The binder covers a mostly helical surface on a YjjG-family noncanonical pyrimidine nucleotidase from Chloroflexota, where arginines lie among nonpolar side chains. All structures and binding effects described here are computed, and however plausible, none is measured.

Target sequence: MGHPGDWRATGRNPKGGLSALKYTWLLFDADDTLLDFPKAEADALRWALEQSGLPFRPEFFDLYARYNQQVWGEFERGEVTSQELRIKRFRLFFDELGIPADPQAVSPLYLRNLALGADLLPGALDVIEKLKGRCHLALITNGLADVQRPRLARSPLRDSFEKIFISEELGVAKPSPAYFEIVFREIGQPPKSSVLIIGDSLTSDIKGGLDYGIDTCWYNPKRKATDLPVTYQVSHLQELPPLLGC

Starting binder: MKSILEKFLDGEMSSEEFLDKLKEKVGEDDPLFSEMSHYIYEKGADVSTFKYWYENGDPFLQAIFEKLK

Predicted complex (target, then binder):
């Protein structure tokens, strides 16, 4: 029977599993890991073009998405600032189409609508709910603050993360070690062996985690190949709780 | 003295009352009204989103502030 007093005597007083888990901190990427970025991107582009009196055609989604991805890649490599990124993707897009639209006028329309696209990817809510209270959770994103903060705030995940790290606010980006130095300082300098990064991007999340010396979980729903030495690879977010002992 | 926008952002005014006051000032066809109406009614945005944009100097929210000053 043994109780209150024998908790002290046993020295084995489990606390909801938190103290028994390998990882005390999980660092989650936002876009294309927890949040449905392609849906938010498409909705925002449609609105911005319509409000600007510009034609809208289905092929515009794929074209814009390619330039957006290209310029985000440039940002990750330190080749453009976040302020330049806001304009350059539209400049490239309009130049390709021969449309004499002003990126400075269109980008704010796009960004305000993007900030309202808070739909989650399949399994994201269920998984975060299962991990909450078991591990400390942080959100880590190479994103724009005036987009990511409202998106999170209006999502079901708004209260799920103890810390939120946005590259634009920090002045550094994944995969730079400087980004992770700030993150680790702010979460109390836990042992690196007790921290797991979860993300979809090989060039930012996985490379950043590997270079900084923490375990990595590659969210890979499309089952792409890699030569990078990831610690874990999952195709469905629902694989995470049993993988982590939750 | 708080502006109309600030009352709305502090939760002292409903979205409906706020949009009525904005429409009265700038007119139904003004982009400030149509765009704000879209965010509230079509996108379901709440005051916390607009407060964040305003506090960070968003030109759209600043323009609304100036009109409702």
């Amino acid at each position: 029977m043994g109780h209150p007093g024998d908790w002290r005597a046993t020295g084995r007083n489990p606390k909801g599993g938190l103290s028994a888990l390998k990882y005390t901190w999980l660092l989650f990427d936002a876009d294309d890991t927890l949040l449905d970025f392609p849906k938010a991107e498409a909705d925002a582009l449609r609105w911005a073009l319509e409000q600007s009196g510009l034609p809208f055609r289905p092929e515009f989604f794929d074209l814009y998405a390619r330039y957006n991805q290209q310029v985000w890649g440039e940002f990750e490599r330190g080749e453009v600032t976040s302020q330049e990124l806001r304009i350059k993707r539209f400049r490239l897009f309009f130049d390709e189409l021969g449309i004499p639209a002003d990126p400075q006028a269109v980008s704010p329309l796009y960004l305000r609508n993007l900030a309202l696209g808070a739909d989650l990817l399949p399994g994201a809510l269920d998984v975060i709910e299962k991990l909450k209270g078991r591990c400390h959770l942080a959100l880590i994103t190479n994103g724009l603050a005036d987009v990511q903060r409202p998106r999170l705030a209006r999502s079901p995940l708004r209260d799920s993360f103890e810390k939120i790290f946005i590259s634009e606010e920090l002045g550094v980006a994944k995969p730079s070690p400087a980004y992770f130095e700030i993150v680790f300082r702010e979460i109390g300098q836990p042992p690196k062996s007790s921290v797991l990064i979860i993300g979809d991007s090989l060039t930012s999340d996985i490379k950043g985690g590997l270079d900084y010396g923490i375990d990595t979980c590659w969210y890979n729903p499309k089952r792409k190949a890699t030569d990078l030495p990831v610690t874990y690879q999952v195709s469905h977010l629902q694989e995470l709780p049993p993988l982590l002992g939750c | 003295m708080k502006s109309i926008l600030e009352k709305f952002l502090d939760g002292e005014m409903s979205s409906e009352e706020f949009l009525d006051k904005l429409k009265e000032k700038v007119g139904e066809d003004d982009p400030l009204f149509s765009e704000m109406s879209h965010y509230i009614y079509e996108k379901g945005a709440d005051v916390s989103t607009f407060k964040y944009w305003y506090e960070n100097g968003d030109p759209f929210l600043q323009a609304i502030f100036e009109k409702l000053k």

Each design is compared with its parent, the best design so far. Replacements are always in the binder.

## Design 1

K43->F + W53->F makes predicted affinity far lower, and no reliable complex is modelled. In the parent, K43 in helix 3 and W53 in helix 4 both touch target L116. W53 also meets target R112 and A115 and hydrogen-bonds to the D146 backbone. Phenylalanine cannot donate that bond, though either replacement could be responsible.

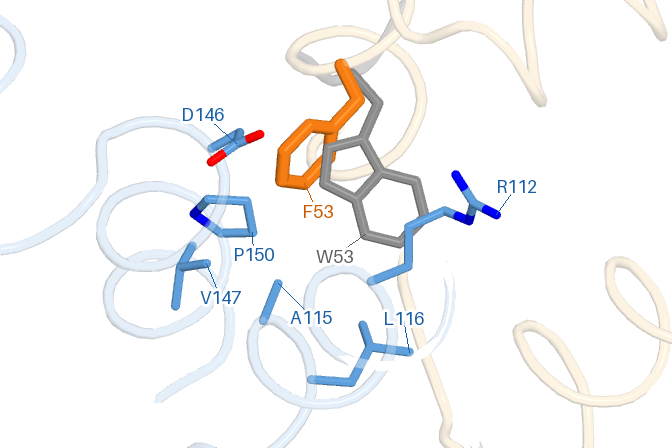
W53->F overlaid on the parent's pose near target R112, L116 and D146, with the old side chain gray, the new one orange and target residues blue. Here and below, any dashes link polar atoms that lie close in one sampled model; the text goes by what most predictions agree on, which may be fewer bonds.

## Design 2

With A45->F + D58->Q, predicted affinity is much lower and the binder's placement is uncertain. Both positions are in loops: A45 rests against target L116, and D58 forms a salt bridge with target R112. Crowding from the ring or loss of the charge might explain the result.

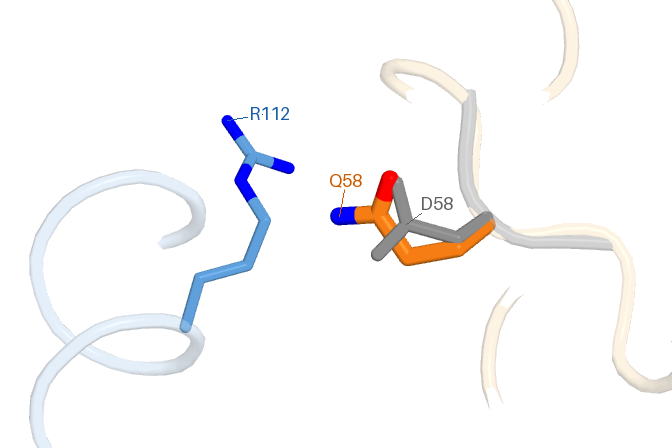
D58->Q overlaid on the parent's pose beside target R112.

## Design 3

H38->S + F60->T gives far lower predicted affinity, with no dependable binding geometry. H38 in helix 3 lies against target W47 and hydrogen-bonds to N113, while F60 in helix 5 contacts target R112. Small polar side chains probably cannot cover what these rings do.

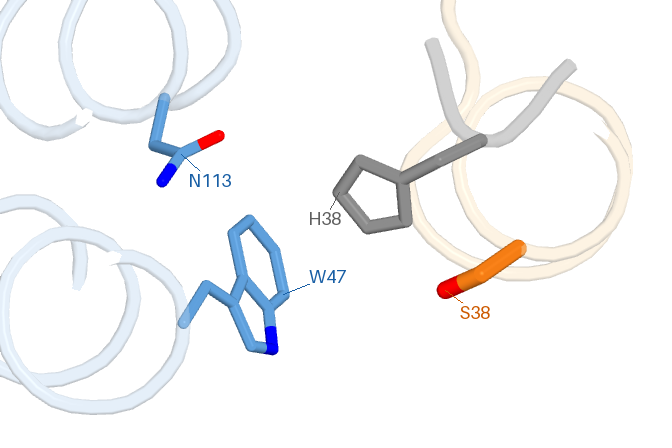
H38->S with target W47 and N113.

## Design 4

For D58->E + F60->Y, predicted affinity is much lower, and the complex is not modelled with confidence. Both parent residues engage target R112. The charge and the ring survive, so the added length or hydroxyl may fit poorly there.

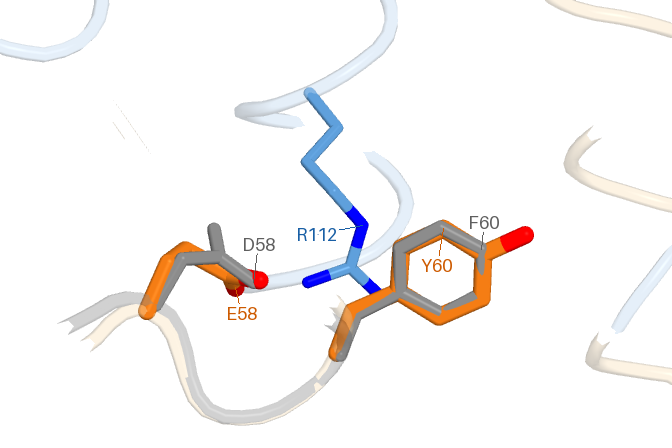
D58->E + F60->Y overlaid on the parent's pose at target R112.

## Design 5

G44->F sends predicted affinity far lower and leaves the docking unresolved. The parent's loop glycine hydrogen-bonds through its backbone to target R154. Glycine allows backbone angles that other residues resist, so phenylalanine may distort the loop or simply lack room.

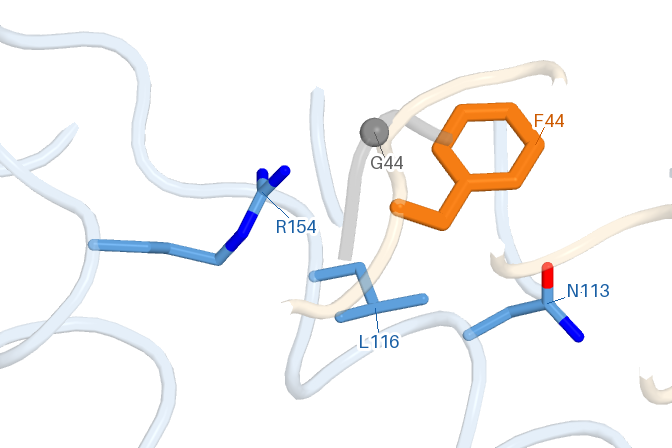
G44->F overlaid on the parent's pose near target N113, L116 and R154.

## Design 6

Predicted affinity is far lower with G44->N + W53->Y, which yields no trustworthy arrangement. Asparagine adds a side chain where the loop meets target R154. Tyrosine can donate a hydrogen bond, but from a different place than the tryptophan that reaches the target D146 backbone. Their effects cannot be separated.

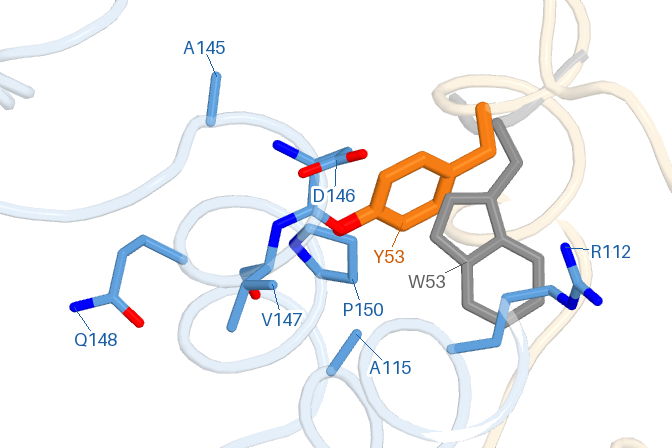
W53->Y overlaid on the parent's pose near target R112, A115, D146 and P150.

## Design 7

K43->R makes predicted affinity far higher. Like lysine, arginine touches target L116 and keeps a backbone hydrogen bond to R154. It also lies against target W47 and hydrogen-bonds to both the side chain and backbone of N113. Its flat guanidinium group, rich in donors, probably accounts for the gain, even though binder Y52 loses contact with target A145 and D146. This design becomes the parent.

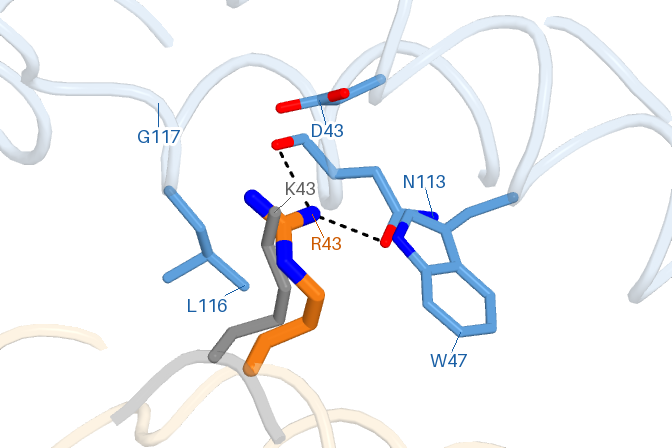
K43->R with target W47, N113 and L116.

## Design 8

After E35->V, predicted affinity is much lower. E35 in helix 3 touches target L109 and forms a salt bridge with R112, whereas valine contacts only Q51. Binder H38 also loses its hydrogen bond to target N113. The long acidic side chain seems to anchor this part of the helix.

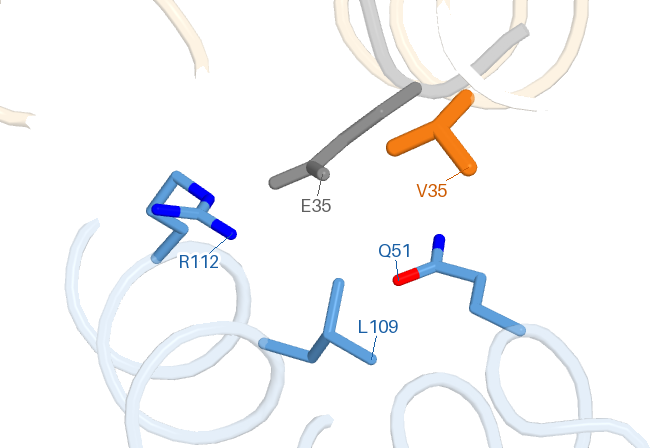
E35->V with target Q51, L109 and R112.

## Design 9

Y39->F + A45->P leaves predicted affinity far lower and the binding mode undefined. Y39 in helix 3 lies against target R112 and L116, and A45 also meets L116. Phenylalanine removes only a hydroxyl, while proline constrains the loop backbone. Proline is a plausible cause, but it is not tested alone.

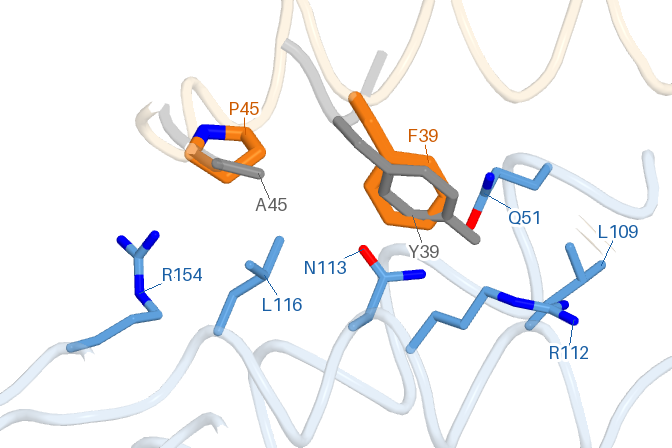
Y39->F + A45->P near target R112, L116 and R154.

## Design 10

Y52->W gives lower predicted affinity. In helix 4, tryptophan keeps the tyrosine's contacts with target R149 and P150 and adds D146. The contacts do not explain the decline: touching more of the target need not mean fitting it better.

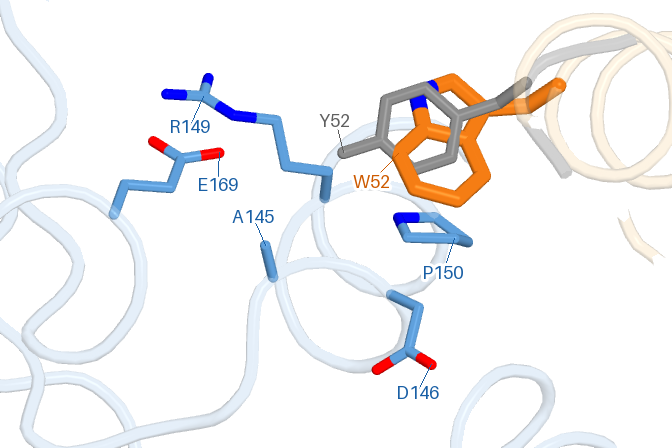
Y52->W with target D146, R149 and P150.

## Design 11

With E35->P + Y52->L, predicted affinity is far lower, and no credible complex emerges. Proline removes the charge that pairs with target R112 and may disturb helix 3. Leucine removes the flat ring lying against target R149 and P150. Either loss could matter.

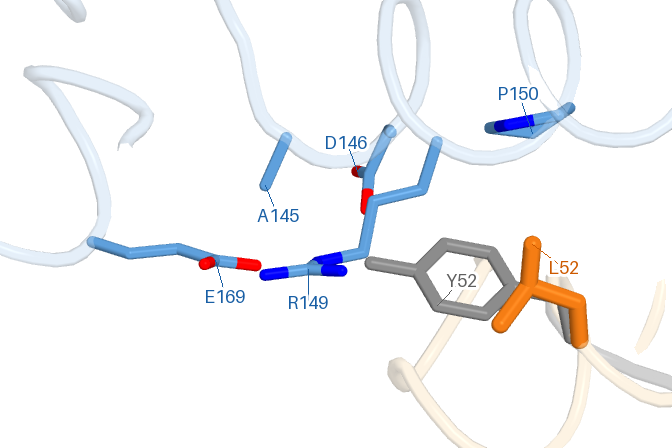
Y52->L overlaid on the parent's pose near target D146, R149 and P150.

## Design 12

E35->D + Y39->M results in much lower predicted affinity. Methionine preserves the tyrosine's contacts with target R112 and L116. Aspartate hydrogen-bonds to target Q51, giving up L109 and the R112 salt bridge. This suggests that position 35 needs reach as well as charge, although methionine may contribute to the loss.

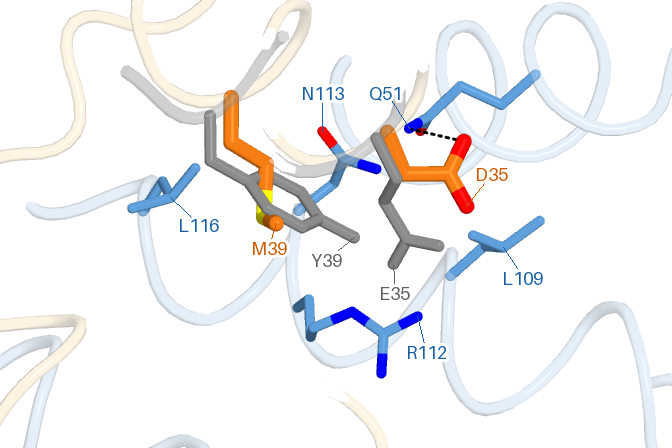
E35->D + Y39->M with target Q51, L109, R112 and L116.

## Design 13

Predicted affinity is higher with Y39->L + T49->V. Leucine stays against target R112 but loses L116. In helix 4, T49 only grazes target L116, P150 and R154, while valine settles against them. Exchanging a hydroxyl for a methyl plausibly suits this largely nonpolar patch, though neither replacement is isolated. Both pass into the new parent.

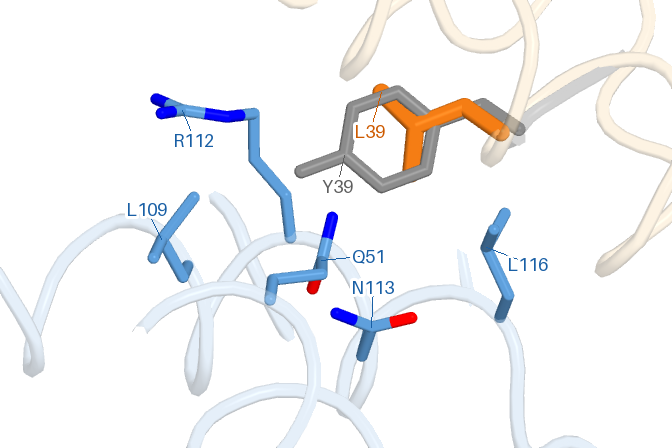
Y39->L with target R112 and L116.

## Design 14

S34->K + D46->E brings higher predicted affinity. Position 34 in helix 3 has no persistent target contact before or after. In the loop, D46 only brushes target R154, whereas the longer glutamate lies along it and forms a salt bridge. That is the likelier source of the gain, but an indirect effect of K34 remains possible. Binder V49 loses target L116. Both replacements are carried forward.

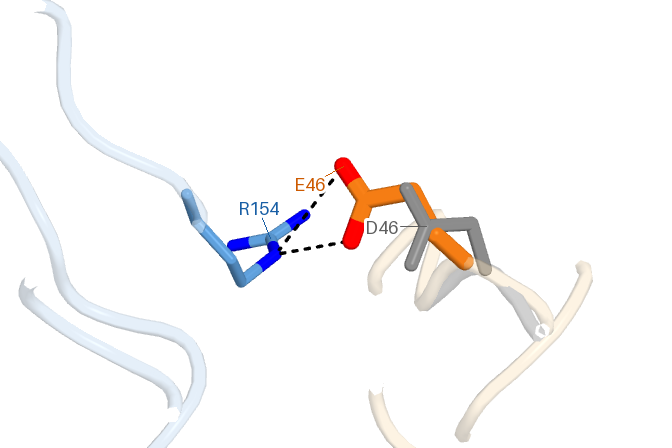
D46->E with target R154.

## Design 15

For Y52->V + D58->S, predicted affinity is far lower and the binder has no well-defined position. Valine offers less surface than tyrosine to target R149 and P150, and serine cannot form the salt bridge with R112. Both parts of the interface may suffer.

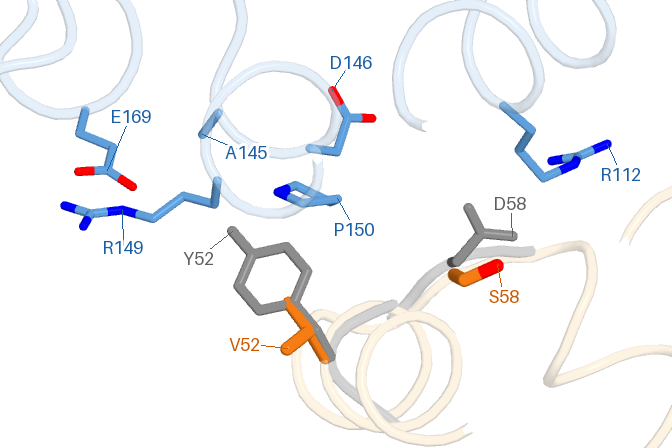
Y52->V + D58->S overlaid on the parent's pose near target R112, R149 and P150.

## Design 16

L39->W + V49->F makes predicted affinity much lower, without a reliable model of the complex. The parent's L39 touches target R112, and V49 touches P150 and R154. Large rings may overfill one or both sites.

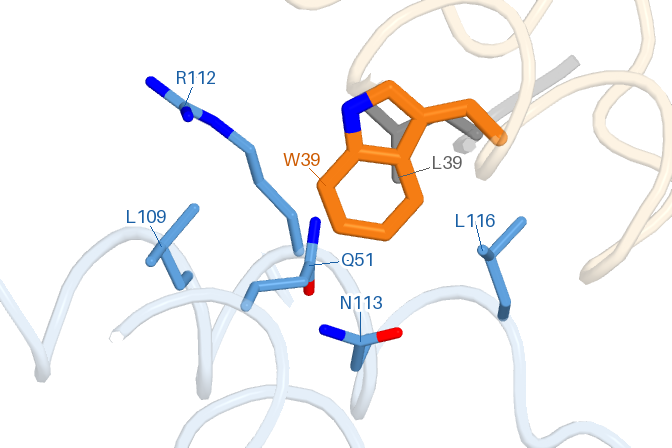
L39->W near target R112, N113 and L116.

## Design 17

With E35->Q + H38->K, predicted affinity is far lower. Glutamine hydrogen-bonds to target R112 and touches Q51, but loses the salt bridge and L109. Lysine keeps target W47 while losing Q51 and the hydrogen bond to N113. Binder L39 and V49 also lose target R112 and P150, respectively, suggesting that the pair of replacements loosens the wider interface.

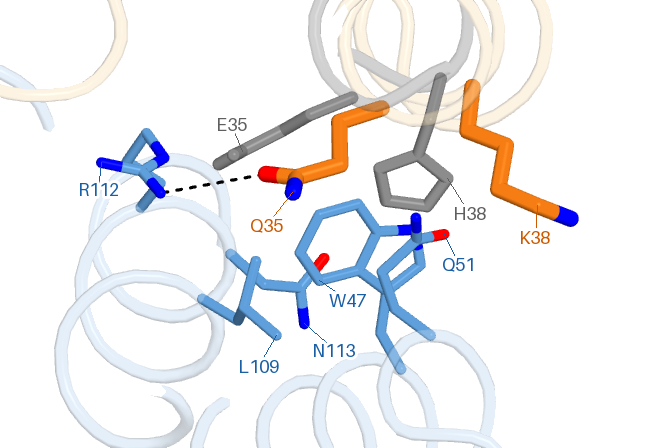
E35->Q + H38->K with target W47, Q51, R112 and N113.

## What the predictions favor

The best design overall is design 14, which carries S34->K + Y39->L + K43->R + D46->E + T49->V. Its interface is modelled with confidence, and its predicted affinity is far higher than that of the starting binder.

Final binder: MKSILEKFLDGEMSSEEFLDKLKEKVGEDDPLFKEMSHLIYERGAEVSVFKYWYENGDPFLQAIFEKLK

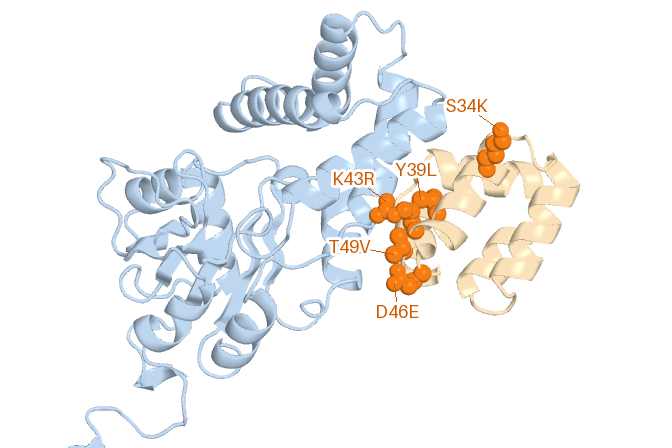
The final complex, with the target pale blue, the binder pale orange and side chains that differ from the start as orange spheres.

Around target R112, the predictions favor acids of suitable length, binder E35 and D58, together with the nonpolar surfaces of L39, W53 and F60. W53 also donates a hydrogen bond to the target D146 backbone. At target W47 and N113, they favor flat side chains that hydrogen-bond: binder H38 and especially R43, the clearest single gain.

Near target L116 and R154, they favor a loop with small G44 and A45, followed by a glutamate at 46 that reaches the arginine. Around target P150, they favor compact, nonpolar V49 and the ring of Y52.

The predictions argue against shortening or neutralizing E35, putting a bulky residue at 44 and enlarging Y52 to tryptophan. Changes to binder H38, A45, W53, D58 and F60, and large rings at 39 and 49, also fare poorly, but only in paired replacements, so those cautions are less certain.